# Shaping a minibinder for ribosomal protein bL9

Target, large ribosomal subunit protein bL9 from Brucella melitensis biotype 2: MEVILLERIGRLGQMGDTVKVKDGYARNFLLPQGKALRANEANKKKFEGQRAQLEAQNLERKNEAQAVADKLNGESFIVVRSAGETGQLYGSVSTRDIAEIITANGFTLHRNQVELNHPIKTIGLHEVSVSLHPEVQVKVMVNIARSTEEAECQAKGEDLTSIEAIYGIEEQPLSEEVFDDEDEAEDQA

Starting binder, 64 residues: SYYDEQLEALIKKMKKKIKKGELKSISSYPLLYFMKSYIKNKKVSKKLRKKGLKLFKKVAKRLR

The site spans the target's Asp70 to Ser76, a strand surface around Glu127 and Met141, and a partly helical stretch from Glu152 onward. The binder meets it with three helices. Every structure and binding outcome here is a computational prediction rather than a measurement.

Each variant is made from the template, the best design so far. Residues belong to the binder unless marked as the target's.

## Helix 2 and the outer positions

Problem: Tag the K15N, P30F variant: better, worse or tie?

Solution: Worse, by prediction. Pro30 rests against target Ser76, while Lys15 has no stable partner. The variant cannot be placed reliably. Phenylalanine may crowd the site, but neither replacement is tested alone.

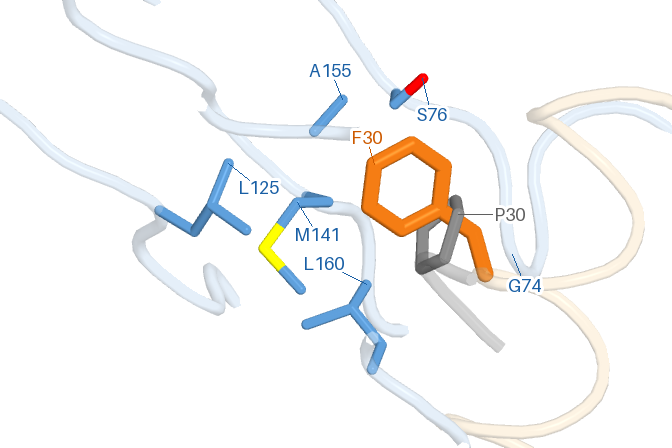
P30F near target Ser76 and Met141, with the old side chain gray, the new one orange and target residues blue. These views use one predicted model apiece and draw its polar contacts as dashes; the discussion ignores those that don't recur across predictions.

Problem: Where does the F34L variant land relative to the template?

Solution: Below it, as modelled. Phe34 lies against target Gly74, Glu127, Lys139, Val140 and Met141, and with leucine no convincing complex forms. A broad, flat ring probably bridges this loop and strand surface better than a smaller, branched group.

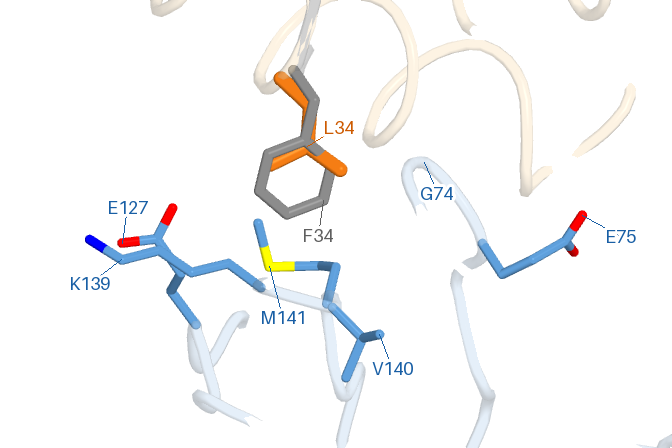
F34L among target Gly74, Glu127 and Met141.

Problem: After K51R and K58Y, how well does this binder bind?

Solution: It is expected to bind about as well as before. The binder shifts, but neither helix 3 position steadily engages the target before or after. The template stays.

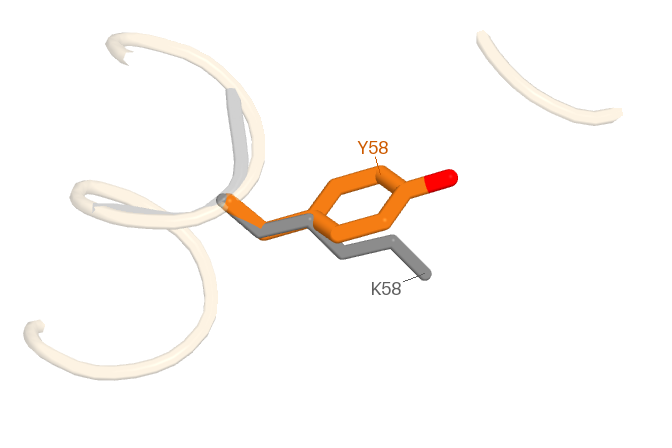
K58Y, with the old binder overlaid on the new pose and no target residue close enough to draw.

## Helix 1 and the aromatic face of helix 2

Problem: Is the E5R variant better, worse or a tie?

Solution: Better, by prediction. Glu5 has no lasting contact, whereas Arg5 leans on target Gln66 and forms a salt bridge with target Asp70. The charge reversal plausibly turns repulsion into attraction. As the binder resettles, Ala9 meets target Asp70 and Tyr33 hydrogen-bonds to target Glu127. E5R is carried forward.

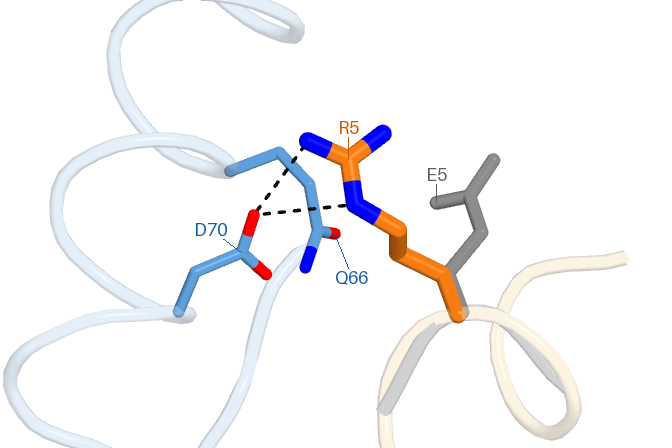
E5R beside target Gln66 and Asp70, with the old binder overlaid on the new pose.

Problem: Where does the Y33E, F34H, K57S variant land against the template?

Solution: Far below it, as computed, with no dependable placement. Lys57 has no steady partner in this template, but Tyr33 and Phe34 both cover target Met141. Polar replacements may spoil that packing, and Glu33 could repel target Glu127.

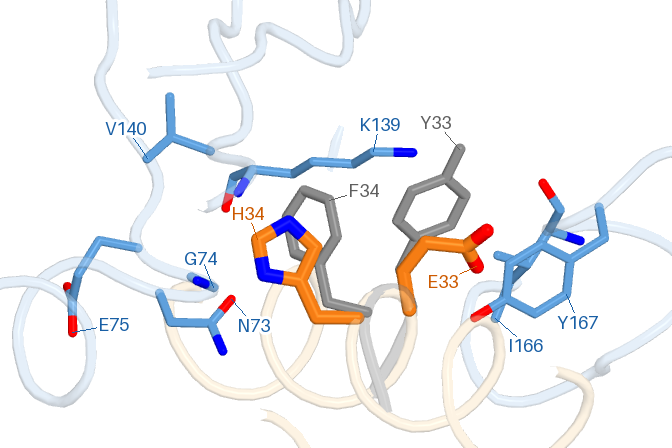
F34H and Y33E overlaid on the earlier pose, near target Gly74 and Lys139.

Problem: After R5E, A9V and F34L, how well does this binder bind?

Solution: Predicted binding is far weaker, and the docking is uncertain. Arg5 and Ala9 both meet target Asp70 in the template. Undoing E5R and removing the Phe34 ring are likely costs, while valine's share is unknown.

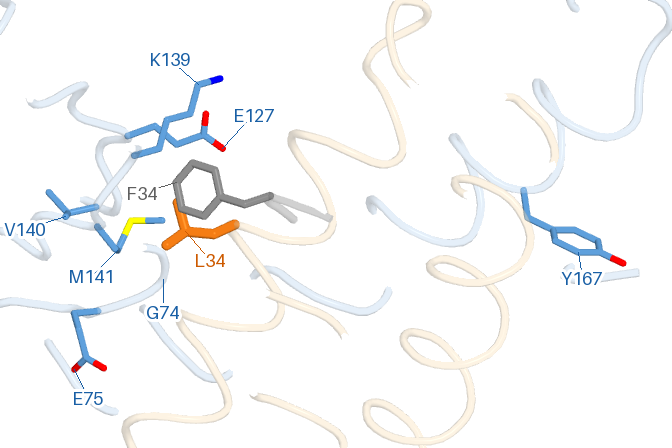
F34L near target Gly74, Val140 and Met141.

Problem: Tag the Y29H, Y33F, R64A variant: better, worse or tie?

Solution: Far worse, as modelled. Tyr29 touches target Lys156 and the terminal Arg64 touches target Thr161, but the variant finds no clear position. Phe33 lacks the hydroxyl that bonds to target Glu127, one possible cause.

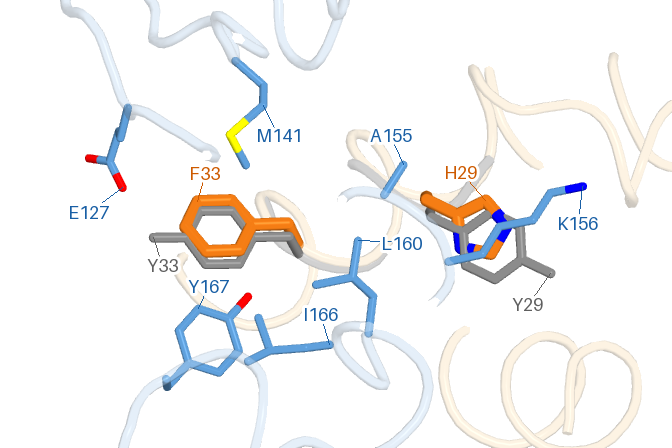
Y29H and Y33F overlaid on the earlier pose, near target Glu127 and Lys156.

Problem: Where does the Y29W, P30S variant land relative to the template?

Solution: Above it, by prediction. The larger Trp29 ring extends contact from target Lys156 to target Ala155 and Asp159. Ser30 keeps proline's contacts with target Ser76 and Met141 and adds a hydrogen bond to the backbone of target Gly74. Either gain could explain the result, although the binder shifts and Lys40 leaves target Ile169. Both replacements join the template.

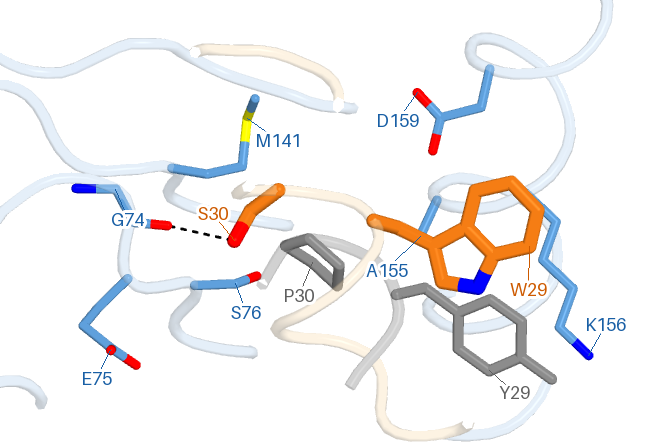
Y29W and P30S with target Gly74, Ala155 and Asp159.

## Helix 3 and the neighbors of the target's Asn73 loop

Problem: After A60E, how well does this binder bind?

Solution: It is predicted to bind far less well. Both alanine and glutamate touch target Ile163 from helix 3, so the contacts alone do not explain the drop. The binder moves, perhaps because a negative charge suits neither that hydrophobic partner nor nearby target Asp159.

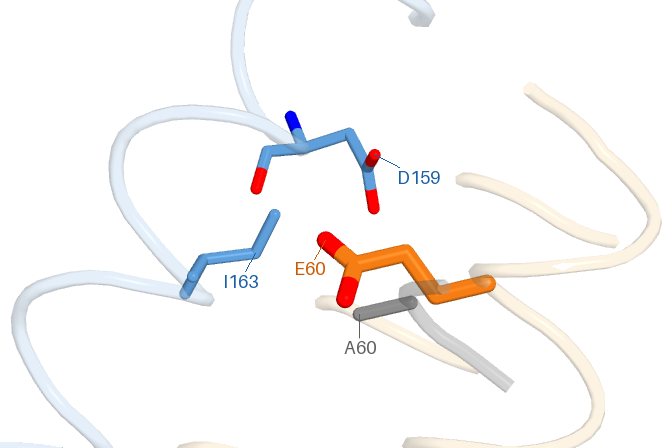
A60E beside target Asp159 and Ile163.

Problem: Is the Q6N, W29Y, F34I variant better, worse or a tie?

Solution: Far worse, as computed, with no trustworthy docking. The replacements shorten the side chain bonded to target Asn73, shrink the ring at target Lys156 and remove the ring over target Met141. Given F34L, the last is a likely culprit.

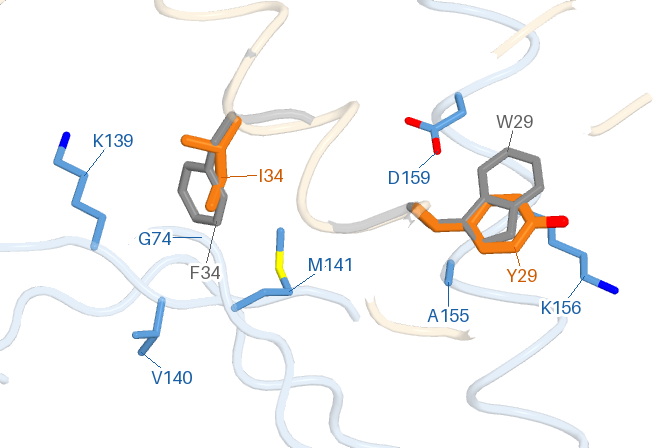
F34I and W29Y overlaid on the earlier pose, near target Met141 and Lys156.

Problem: Where does the K13L, K58L variant land against the template?

Solution: Far below it, by prediction, and its placement is unresolved. Lys13 in helix 1 hydrogen-bonds to the backbone of target Lys71 and Asn73 and pairs with target Glu75. Leucine can do neither. Since Lys58 lacks a steady partner, K13L is the likelier cause.

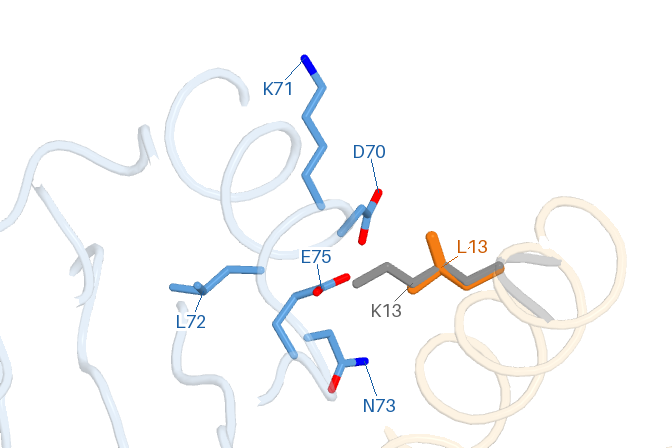
K13L overlaid on the earlier pose, near target Lys71, Asn73 and Glu75.

Problem: After F34L and L53M, how well does this binder bind?

Solution: Far weaker binding is expected, and no reliable complex emerges. Losing the Phe34 ring probably hurts again. Leu53 in helix 3 rests on target Ile166, and any added cost of methionine there is uncertain.

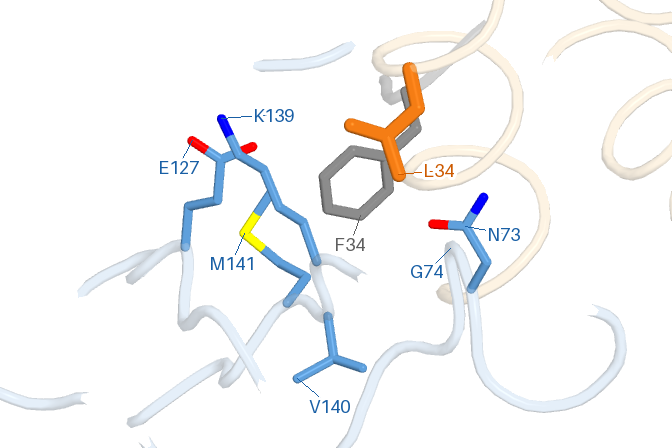
F34L with target Asn73, Lys139 and Met141.

Problem: Tag the K13R, Y33W, F56Y variant: better, worse or tie?

Solution: Worse, as modelled. Arg13 keeps its bonds to target Asn73 and Glu75 but loses target Lys71. Trp33 reaches target Leu160 but gives up the hydrogen bond to target Glu127. Tyr56 trades target Ile163 for target Leu160 and Ile169, bonding to the former's backbone. The shifted binder also gains contacts through Lys36, which suggests that added contacts need not repay lost hydrogen bonds.

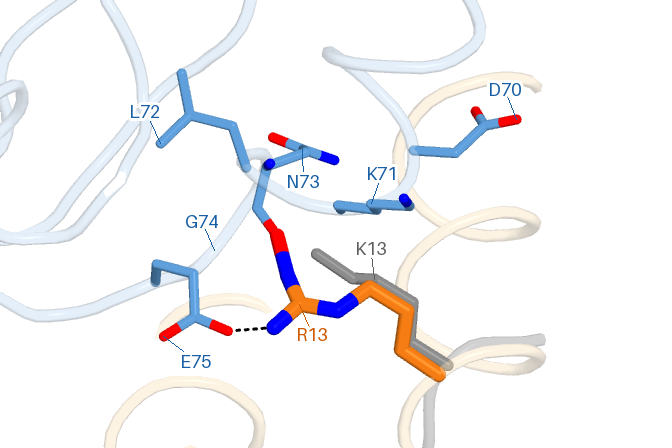
K13R beside target Lys71, Asn73 and Glu75.

Problem: Where does the W29Y, S30Y, R64Q variant land relative to the template?

Solution: Far below it, as computed. Tyr29 retains tryptophan's partners, while Gln64 only grazes target Leu160, where arginine rested. Tyr30 bonds to target Asn143 instead of the target Gly74 backbone, and the binder shifts. As with P30F, bulk at position 30 is suspect but never isolated.

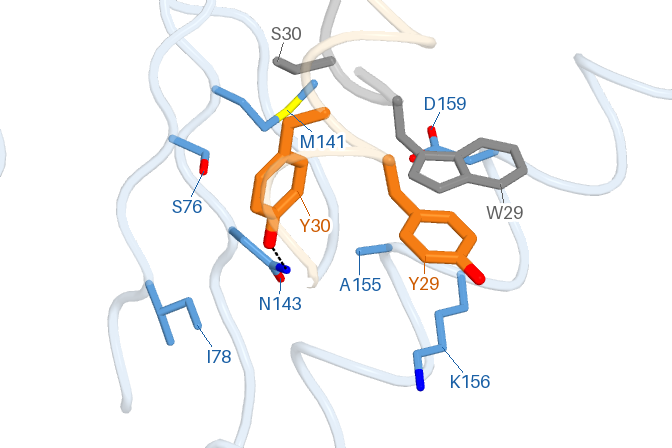
S30Y and W29Y near target Ser76, Asn143 and Lys156.

Problem: After L10E, K13W and A60Y, how well does this binder bind?

Solution: Predicted binding is far poorer, with no clear docking. In the template, Leu10 touches target Asn73, Lys13 grips the same loop and Ala60 meets target Ile163. Losing lysine's charge and enlarging position 60 both echo earlier setbacks, though any of the three could contribute.

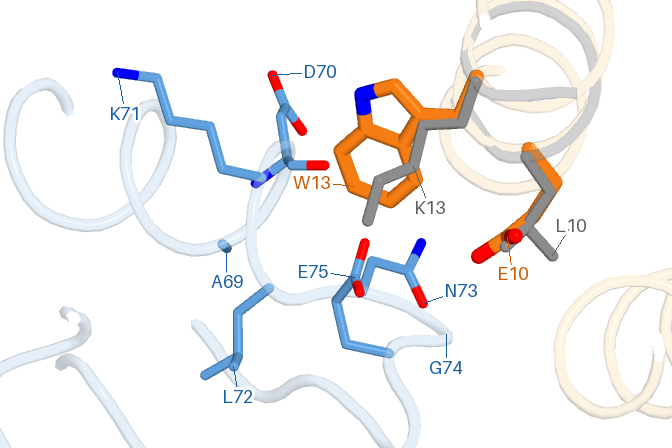
K13W and L10E overlaid on the earlier pose, near target Asn73 and Glu75.

Problem: Is the Q6N, L31H, K36R variant better, worse or a tie?

Solution: Better, by prediction. Asn6 still engages target Asn73 and adds a hydrogen bond to the backbone of target Gln137. His31 keeps leucine's contact with target Gly74 and hydrogen-bonds to target Glu75. Arg36 loses lysine's hold on target Ser162 and Ile166, and Leu10 leaves target Asn73 as the binder shifts. The new polar bonds may outweigh these losses. All three replacements are carried forward.

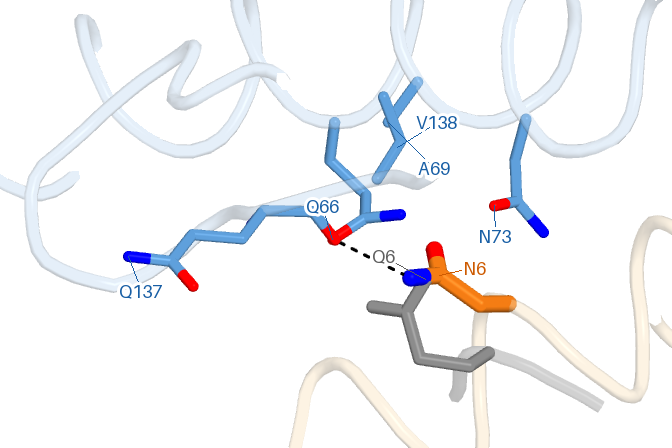
Q6N with target Asn73 and Gln137.

## The target's C-terminal stretch

Problem: Where does the L32Y, K51R, R64S variant land against the template?

Solution: Below it, as modelled. Tyr32 meets target Leu160 more fully than leucine does, and Arg51 gains a salt bridge with target Glu186. However, Ser64 loses arginine's bond to the target Thr161 backbone, Trp29 leaves target Lys156 and Gly157, and Ser30 leaves target Ser76. These losses may dominate.

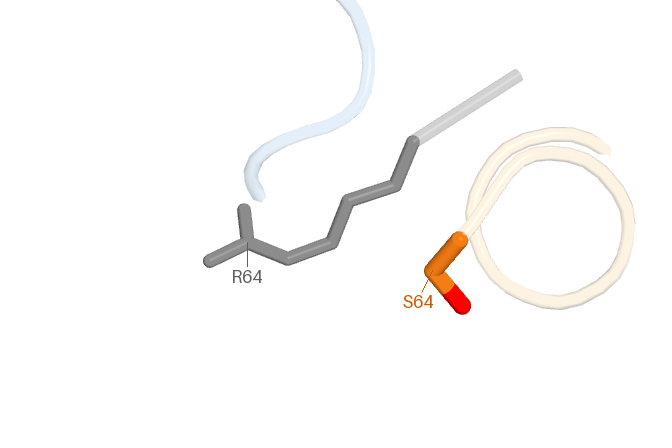
R64S, with the old binder overlaid on the new pose and no target residue within drawing range.

Problem: After K57R, how well does this binder bind?

Solution: It is expected to bind about as well as before. Lys57 already touches target Glu170. Arginine adds a salt bridge there and a hydrogen bond to the target Ile166 backbone, yet these bring no clear benefit. The template stays.

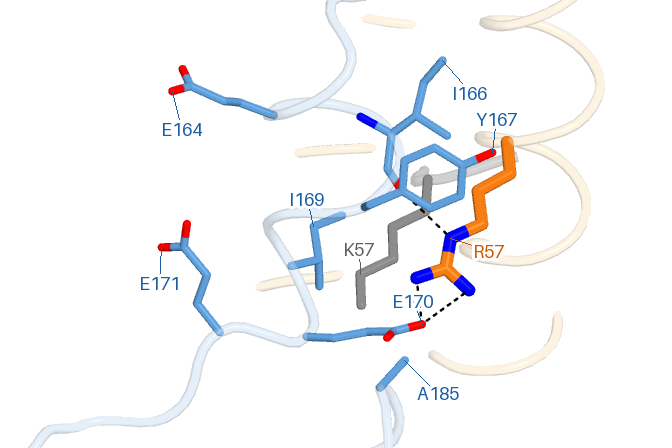
K57R beside target Ile166 and Glu170.

## The whole interface

The best design carries E5R, Q6N, Y29W, P30S, L31H and K36R. It is predicted to bind far better than the starting binder, with a confidently modelled interface.

Final sequence: SYYDRNLEALIKKMKKKIKKGELKSISSWSHLYFMRSYIKNKKVSKKLRKKGLKLFKKVAKRLR

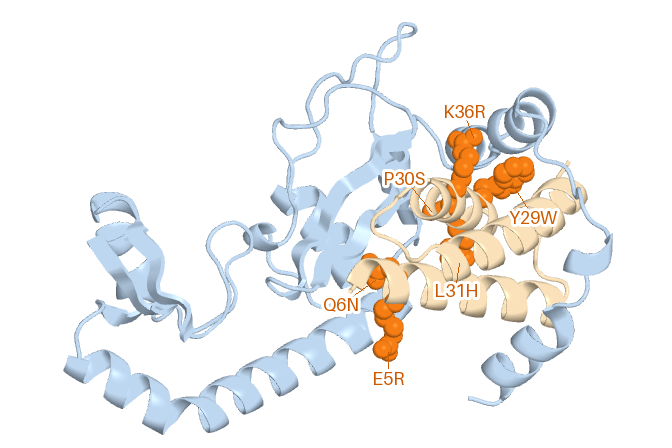
The final complex, with the target pale blue, the binder pale orange and side chains changed from the start as orange spheres.

The predictions most clearly favor phenylalanine at 34, spanning the target's Gly74 and strand surface, and arginine at 5, facing target Asp70. Single replacements support both, and also favor alanine over glutamate at 60.

Combined replacements suggest hydrogen-bonding partners around target Asn73 to Glu75: asparagine at 6, lysine at 13, a small serine at 30 and histidine at 31. They also point to a broad tryptophan at 29, a tyrosine at 33 for target Glu127 and perhaps arginine at 64.

The predictions argue against aliphatic side chains at 34, acids at 5 or 60 and, less certainly, bulky rings at 30 or uncharged residues at 13. Extra salt bridges from helix 3 to the target's acidic tail bring no evident gain.